# Designing a nanobody against a Photobacterium DUF1499 protein

An aspartate stands out from a helix of the target, a DUF1499 domain-containing protein from Photobacterium, with an arginine to one side and small nonpolar residues to the other. The binder is a nanobody modelled against this surface. All structures and binding effects here are computed estimates, and none has been tested by experiment.

Target sequence: MKIIGFITAIGGLISGCADPQATPWQRQIDMPCDNKSHCVSTLEQREKFKLAPFTLTAKGIQRWSDIIAVAQTLPGAKLIEHDDTYFHIEVTSAVFGFVDDFEVKQHAQQLHVRSISRSGYSDFGVNRKRAHQFRTQLVEQQLIHDTSTTSD

Starting nanobody: QVQLVESGGGLVQAGGSLRLSCAASGFTVRSNSMRWYRQAPGKEREWVAAIMRGGGFTYYADSVKGRFTISRDNAKNTVYLQMNSLKPEDTAVYYCNVLKDIGDRWVSDYWGQGTQVTVSA

In silico complex, binder last:
Amino acid sequence: MKIIGFITAIGGLISGCADPQATPWQRQIDMPCDNKSHCVSTLEQREKFKLAPFTLTAKGIQRWSDIIAVAQTLPGAKLIEHDDTYFHIEVTSAVFGFVDDFEVKQHAQQLHVRSISRSGYSDFGVNRKRAHQFRTQLVEQQLIHDTSTTSD
Amino acid sequence: QVQLVESGGGLVQAGGSLRLSCAASGFTVRSNSMRWYRQAPGKEREWVAAIMRGGGFTYYADSVKGRFTISRDNAKNTVYLQMNSLKPEDTAVYYCNVLKDIGDRWVSDYWGQGTQVTVSA
Repeated sequence: MKIIGFITAIGGLISGCADPQATPWQRQIDMPCDNKSHCVSTLEQREKFKLAPFTLTAKGIQRWSDIIAVAQTLPGAKLIEHDDTYFHIEVTSAVFGFVDDFEVKQHAQQLHVRSISRSGYSDFGVNRKRAHQFRTQLVEQQLIHDTSTTSD
Repeated sequence: QVQLVESGGGLVQAGGSLRLSCAASGFTVRSNSMRWYRQAPGKEREWVAAIMRGGGFTYYADSVKGRFTISRDNAKNTVYLQMNSLKPEDTAVYYCNVLKDIGDRWVSDYWGQGTQVTVSA
């Protein structure tokens, strides 16, 4: 019951027949952003890509399902995979079908967040805006501490 | 043991209203975030609305915002979707859903069997 979707079923059995674009998703949450202006991450140190920390409240530590549920309300979001510390949301635009990947991992009292576009050199700030919307909703639900006076 | 039973679907003319119900058993709607999804013929299932546990914050897909209202009745252990100003594009099977914490941060999805809503021009 940990993993939603097709990825688990394909992992060991179909490697020889797969389309290159059909490879199983590999988690990128701990990877740095590339050099394109279409990525933000809480693990980045470069200001262009950096997100301020998401620090869990006691409630947030206990209610992982609510953190996932909030992410699912983001416009165009589709939950692809989740387990006890990680989830992956694909975010698809309604008009052109552009896909961004939004990944979250809980480590200690922090959420690590990475949001990246699959294509294009620049996202015109969309990934940062999505991360900000996620932060705002988590604060409203008292799942993370409010650090709105410290800008990211 | 978790069960979700949707009801209240039917045929309605454009501009009309329907109220869907989702009766829950095996858990309490008060203590869980509850959602509505829909699936039109030939399309993927899409999220419609959510009501969070506790304070009852609600969220809506842009396509239904201002027309649909999600609510719950804790005494009846039931979630509702009030659908106003219905459009033919709202024609779909509507599903109730809960995402439950099941221990040690594990989470599981539970779905009802759905109720059909048909909006005629």

Numbering runs sequentially along each chain and follows no antibody scheme. At the start, the binder's CDR1 and CDR2 loops meet that aspartate, Asp66, and CDR2 also reaches target Glu140 and Gln141. CDR3 lies against target Trp64, Ser65, Ile68 and the stretch from His82 to Asp84. This design is the first running best, and all mutations are in the binder.

1. If Ser33→Gly + Asp101→Gly were the only difference from the running best, would binding remain the same? No, it is predicted to fall sharply. Binder Ser33 in CDR1 hydrogen-bonds to target Asp66, and binder Asp101 in CDR3 to the side chain and backbone of target Ser65. Glycines remove those bonding groups and may loosen the loops. The variant has no reliable modelled placement and is dropped.

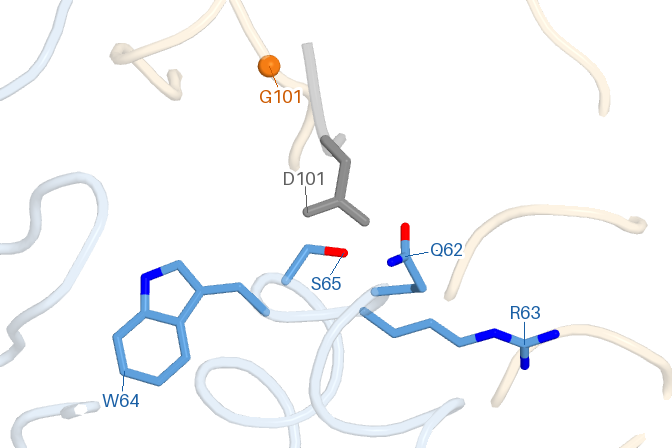
Asp101→Gly laid onto the earlier design's pose, with the old side chain gray, the new residue orange, and target Gln62, Arg63, Trp64 and Ser65 blue. Each close-up shows one of several predicted models, with close polar atoms joined by dashes; only those that persist from model to model count as bonds in the text.

2. Is the Arg53→Pro + Tyr59→Gln variant worse at binding the target than the running best? Yes, it is predicted to be far worse. In CDR2, Arg53 forms a salt bridge with target Asp66, while Tyr59 rests on target Thr73 and hydrogen-bonds to Gln141. Proline lacks the charge and glutamine the ring. Either loss could matter, but the new complex is too uncertain to interpret.

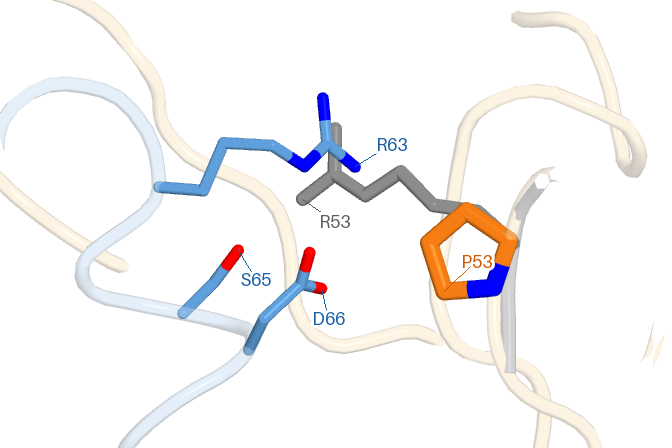
Arg53→Pro beside target Arg63, Ser65 and Asp66.

3. Would the Tyr59→Gln + Asp104→His variant be a stronger or a weaker candidate for binding? Much weaker, the prediction suggests, with no dependable docking position. Binder Asp104 in CDR3 only grazes target Asp84, so suspicion falls on losing the tyrosine's contacts with target Thr73 and Gln141. Neither mutation is tested alone, and neither is kept.

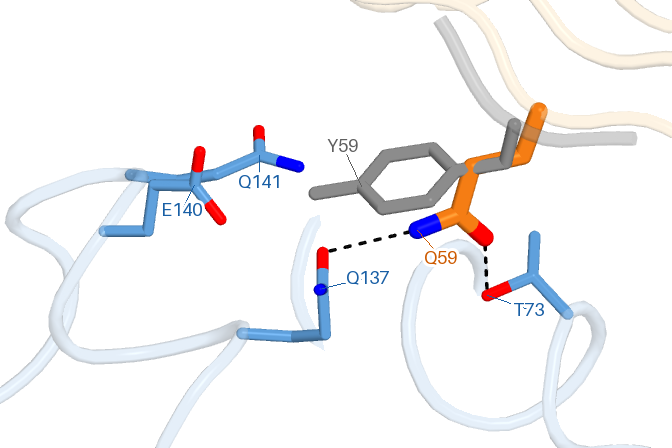
Tyr59→Gln near target Thr73, Gln137, Glu140 and Gln141.

4. Should Arg53→His + Arg105→Met be avoided? Yes, predicted binding drops steeply, and the variant finds no convincing fit. Histidine is shorter than arginine and mostly uncharged, making it a poor salt-bridge partner for target Asp66. In CDR3, methionine is unlikely to replace the hydrogen bond from Arg105 to target Gln106. Both arginines stay.

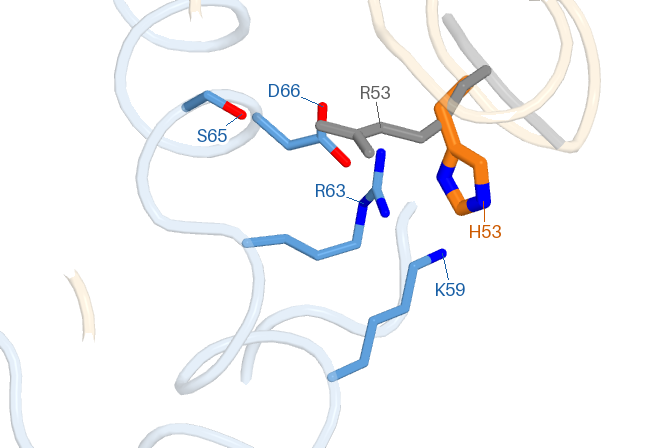
Arg53→His with target Lys59, Arg63, Ser65 and Asp66.

5. If only Met52→Arg + Ser108→Tyr were changed, would binding stay the same? No, a large decrease is predicted, and the binder's placement becomes uncertain. Met52 in CDR2 lies against target Asp66 and Ala69, whereas Ser108 in CDR3 makes no lasting contact. A charged arginine may suit that partly nonpolar spot poorly despite the nearby aspartate, or the bulky tyrosine may disturb CDR3.

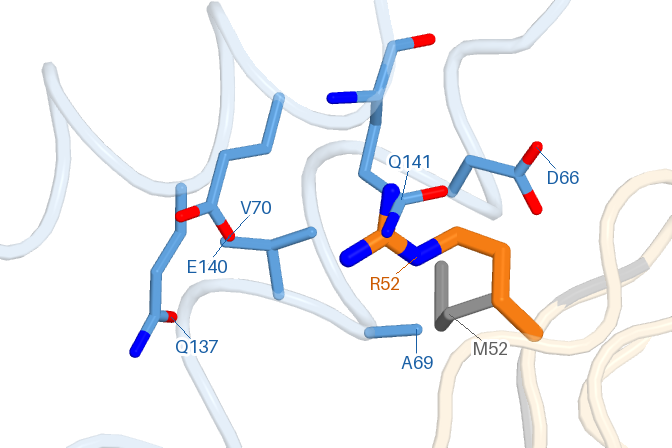
Met52→Arg laid onto the earlier design's pose, near target Asp66, Ala69, Val70 and Gln141.

6. Does the Met52→Leu + Asp101→Ser variant bind worse than the running best? Yes, far worse in the prediction, which yields no trustworthy complex. Leucine stays nonpolar but is branched and shorter than methionine, and serine may not reach target Ser65 as the aspartate does. Their effects cannot be separated, and the starting design remains the running best.

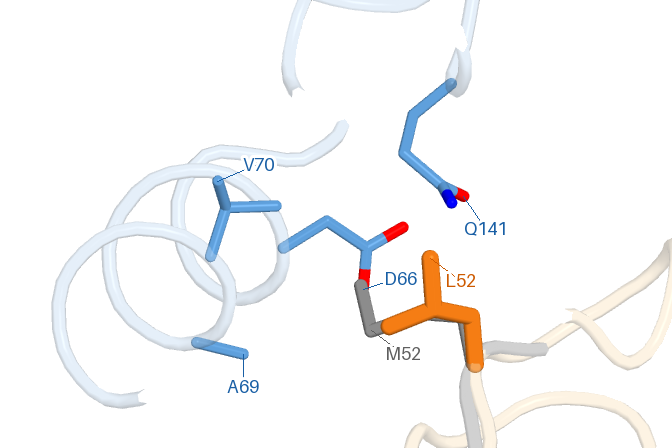
Met52→Leu laid onto the earlier design's pose, facing target Asp66, Ala69, Val70 and Gln141.

7. Would the Met52→Phe variant be a stronger or a weaker candidate? Much stronger, according to the prediction. Phenylalanine keeps the contacts with target Asp66 and Ala69 and extends them to Val70 and Gln141, so its broad ring probably fills the space between the helices better. Elsewhere, binder Arg105 gains a hydrogen bond to the backbone of target Asp84, while binder Arg53 stops packing against target Asp66. This single mutation gives the new running best.

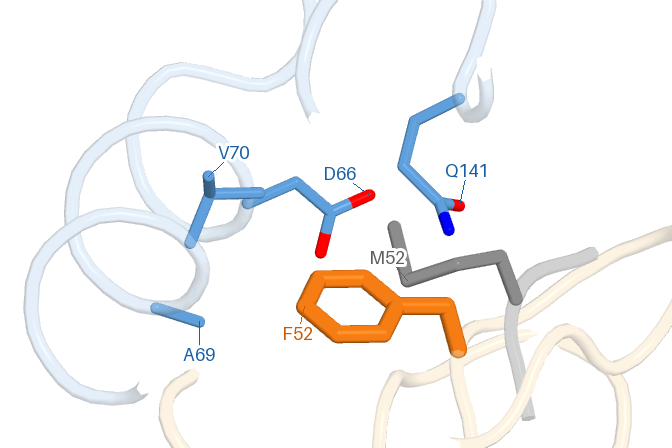
Met52→Phe among target Asp66, Ala69, Val70 and Gln141.

8. Should Val107→Leu be avoided? Yes, computed binding falls a long way. Val107 in CDR3 nestles against target Trp64, Ser65, Ile68 and His82, but leucine retains only Trp64 and Ser65. Both side chains are hydrophobic, so the likely cause is shape: leucine is longer and branches farther from the backbone. Valine stays.

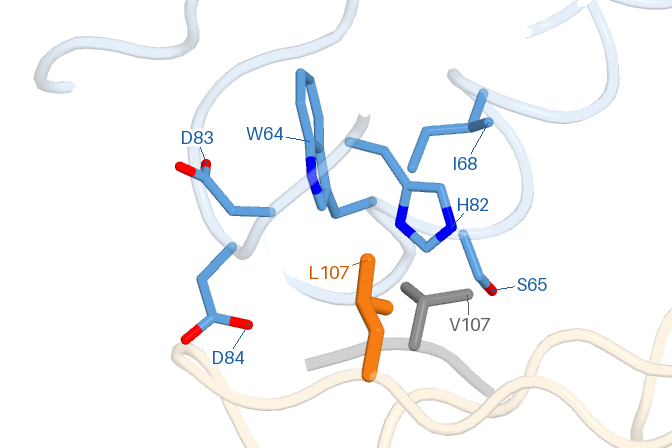
Val107→Leu beside target Trp64, Ser65, Ile68 and His82.

9. If Trp106→Arg + Asp109→Glu were the only difference, would binding remain the same? No, it is predicted to increase. In CDR3, Trp106 lies against target Lys2, Asp83 and Asp84, and Asp109 brushes target Phe6 and Ile7. Neither replacement holds a steady contact, so the contacts do not explain the gain, although arginine might feel a longer-range attraction to the target's aspartates. Both mutations join the running best.

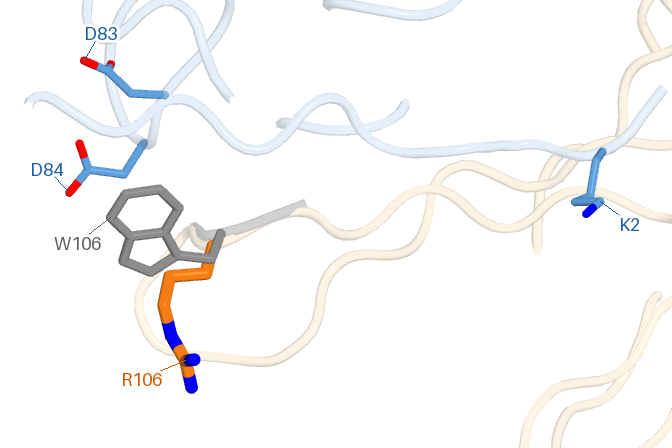
Trp106→Arg near target Lys2, Asp83 and Asp84.

10. Is the Gly55→Asp + Arg105→Lys variant a worse binder than the running best? Yes, it is predicted to be worse. Position 55 in CDR2 makes no stable contact in either form. Binder Lys105 touches target Trp64, Asp84 and Gln106 but lacks the arginine's hydrogen bond to Gln106, a plausible though unisolated cause. The pair is dropped.

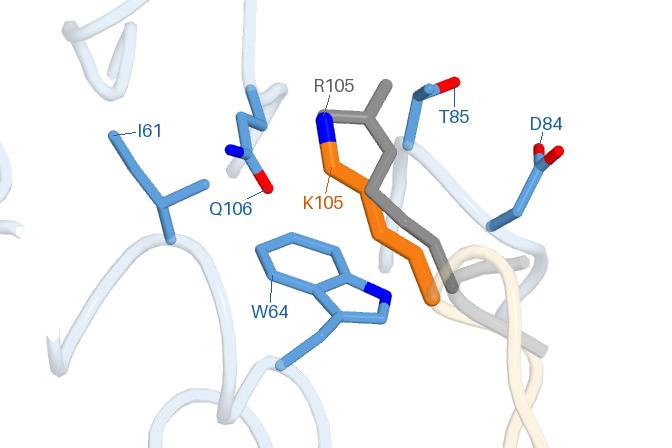
Arg105→Lys with target Ile61, Trp64, Asp84 and Gln106.

11. Would Gly54→Asp + Gly55→Asp make a stronger or a weaker candidate? Stronger, it seems from the prediction. Neither CDR2 glycine engages the target steadily, whereas Asp54 forms a salt bridge with target Arg63 and Asp55 with target Lys59. The acids may also ease repulsion between binder Arg53 and target Arg63. Other contacts shift too: binder Arg53 packs against target Asp66 again, while binder Ser33 loses its hydrogen bond there. This variant becomes the running best.

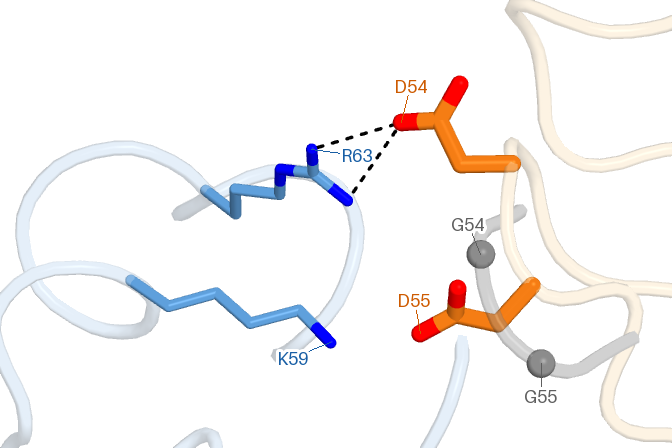
Gly54→Asp + Gly55→Asp opposite target Lys59 and Arg63.

12. Should Arg53→Leu + Glu109→Leu be avoided? Yes, modelled binding drops sharply. Binder Leu53 still touches target Arg63 and removes the like-charge pairing, but gives up the salt bridge to target Asp66. Binder position 109 merely skims the target, at Gln72 before and Leu79 after. The salt bridge therefore seems worth more than relief from the repulsion.

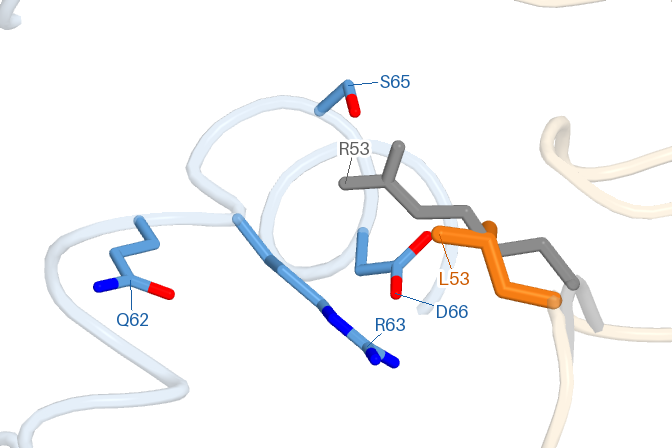
Arg53→Leu beside target Gln62, Arg63, Ser65 and Asp66.

13. With Asp55→Gly + Phe57→Ser as the only changes, would binding stay the same? No, it is expected to decrease. Glycine gives up the salt bridge to target Lys59, although binder Asp54 picks up that partner. Phe57 in CDR2 lies over target Glu140 and Gln141, and serine offers a hydrogen bond to Gln141 instead. That bond probably cannot make up for the missing ring and charge, and neither mutation is kept.

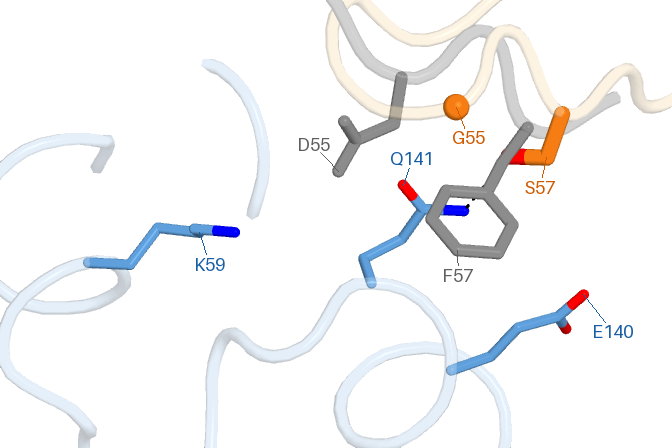
Asp55→Gly + Phe57→Ser with target Lys59, Glu140 and Gln141.

14. Is the Phe52→Ser + Leu99→His variant worse at binding than the running best? Yes, it is computed to be far worse. Serine abandons the ring's packing and only grazes target Gln141. In CDR3, Leu99 rests on target Ala69, whereas histidine makes only glancing contacts nearby. Binder Arg105 also loses hydrogen bonds to target Ile61 and Gln106. New bonds to target Ser65 and Asp66 apparently do not compensate.

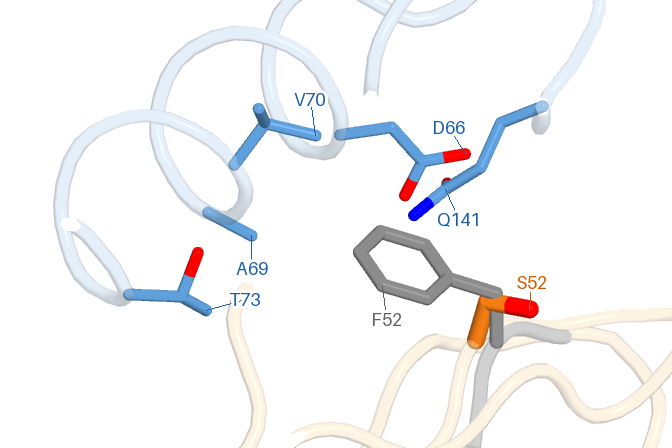
Phe52→Ser facing target Asp66, Ala69, Val70, Thr73 and Gln141.

15. Would the Phe52→Met + Asp54→Gly variant be a stronger or a weaker candidate? Weaker, the prediction indicates. Both positions return to their starting residues. Methionine holds on to target Ala69 and Val70 but not Asp66 or Gln141, and glycine loses the salt bridge to target Arg63. The result agrees with trials 7 and 11, and the running best stands.

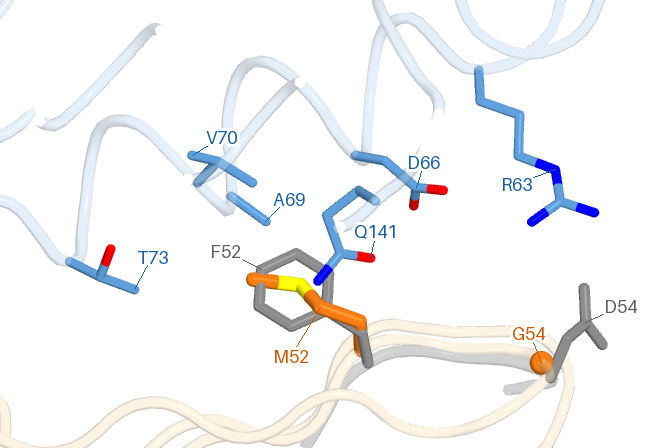
Phe52→Met + Asp54→Gly near target Arg63, Asp66, Ala69, Val70 and Gln141.

16. Should Arg35→Val + Phe57→Thr be avoided? Yes, predicted binding drops. Arg35 in CDR1 hydrogen-bonds to target Gln72, which valine scarcely reaches, and threonine only brushes target Glu140 and Gln141. Framework residues Tyr37 and Trp47 take up bonding to target Gln72, but binder Asp55 loses its salt bridge. As in trial 13, removal of the ring may contribute, though again it is not isolated.

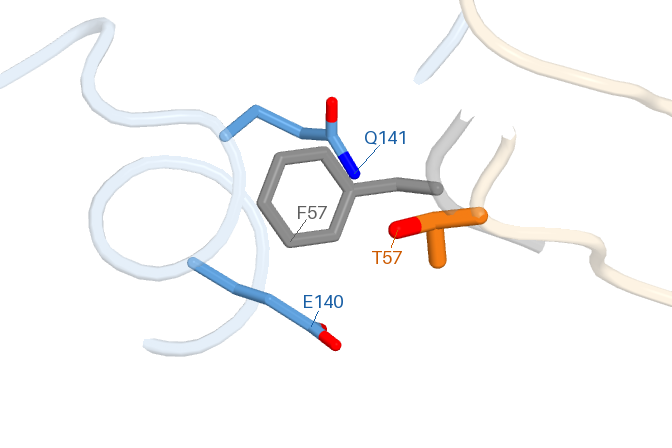
Phe57→Thr beside target Glu140 and Gln141.

17. If Phe52→Ile + Asp101→Lys were the only difference, would binding remain the same? No, it is predicted to decrease greatly. Isoleucine keeps only target Gln141 from the ring's contacts. Binder position 101 hardly meets target Ser65 in either form, so lost packing is the more visible explanation, though the charge reversal may matter. Salt bridges gained elsewhere, with target Arg63 and Asp84, do not rescue the variant.

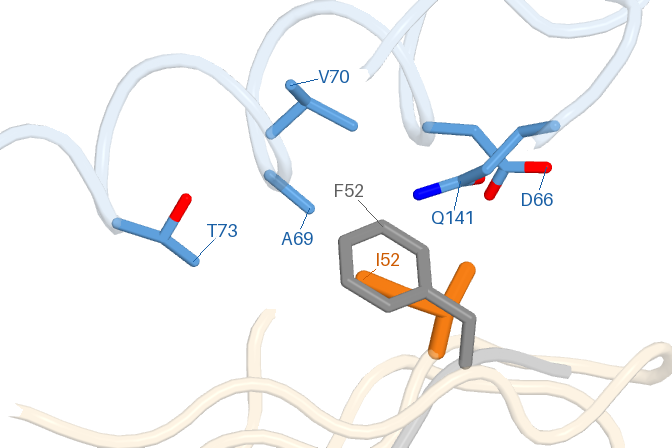
Phe52→Ile among target Asp66, Ala69, Val70, Thr73 and Gln141.

The overall best is the design from trial 11, carrying Met52→Phe + Gly54→Asp + Gly55→Asp + Trp106→Arg + Asp109→Glu. Its predicted binding is far better than that of the start, and its interface is modelled with confidence.

Final nanobody: QVQLVESGGGLVQAGGSLRLSCAASGFTVRSNSMRWYRQAPGKEREWVAAIFRDDGFTYYADSVKGRFTISRDNAKNTVYLQMNSLKPEDTAVYYCNVLKDIGDRRVSEYWGQGTQVTVSA

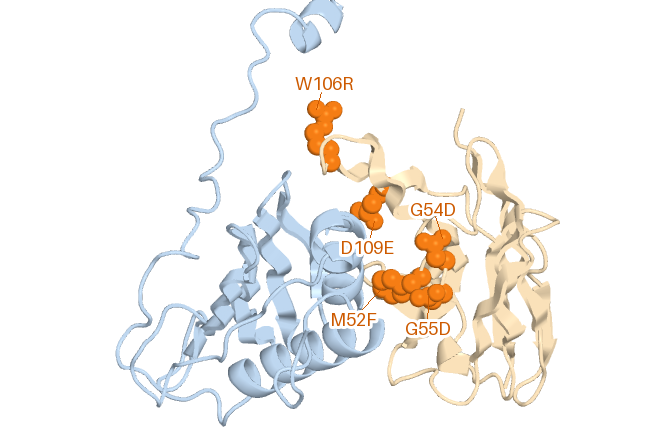
The whole final complex, with the target pale blue, the binder pale orange and side chains that differ from the start as orange spheres.

The predictions favor an interface built around CDR2. The clearest preference is phenylalanine at binder position 52, spanning target Asp66, Ala69, Val70 and Gln141. Beside it, they favor charges that complement the target: Arg53 for target Asp66, and aspartates at 54 and 55 for target Arg63 and Lys59. Aromatic rings at binder positions 57 and 59 cover target Glu140 and Gln141. These neighbouring preferences come from paired mutations and are less certain individually.

In CDR3, the favored design has compact valine at 107 against target Ser65, Ile68 and His82, nonpolar leucine at 99 on target Ala69, and arginine at 105 bonding to target Gln106 and nearby backbone. Binder Arg35 and Trp47 complete the interface at target Gln72 and Thr73. Binder Arg106 and Glu109 are favored together, without a clear structural reason.

The predictions argue against leucine at binder position 107, giving up the rings at 52, 57 or 59, and replacing the arginines at 53 or 105. Every variant that replaces binder Asp101 also fares badly, though always alongside another mutation. Above all, they favor a close fit on the target's helices, since polar bonds gained elsewhere repeatedly fail to offset lost packing.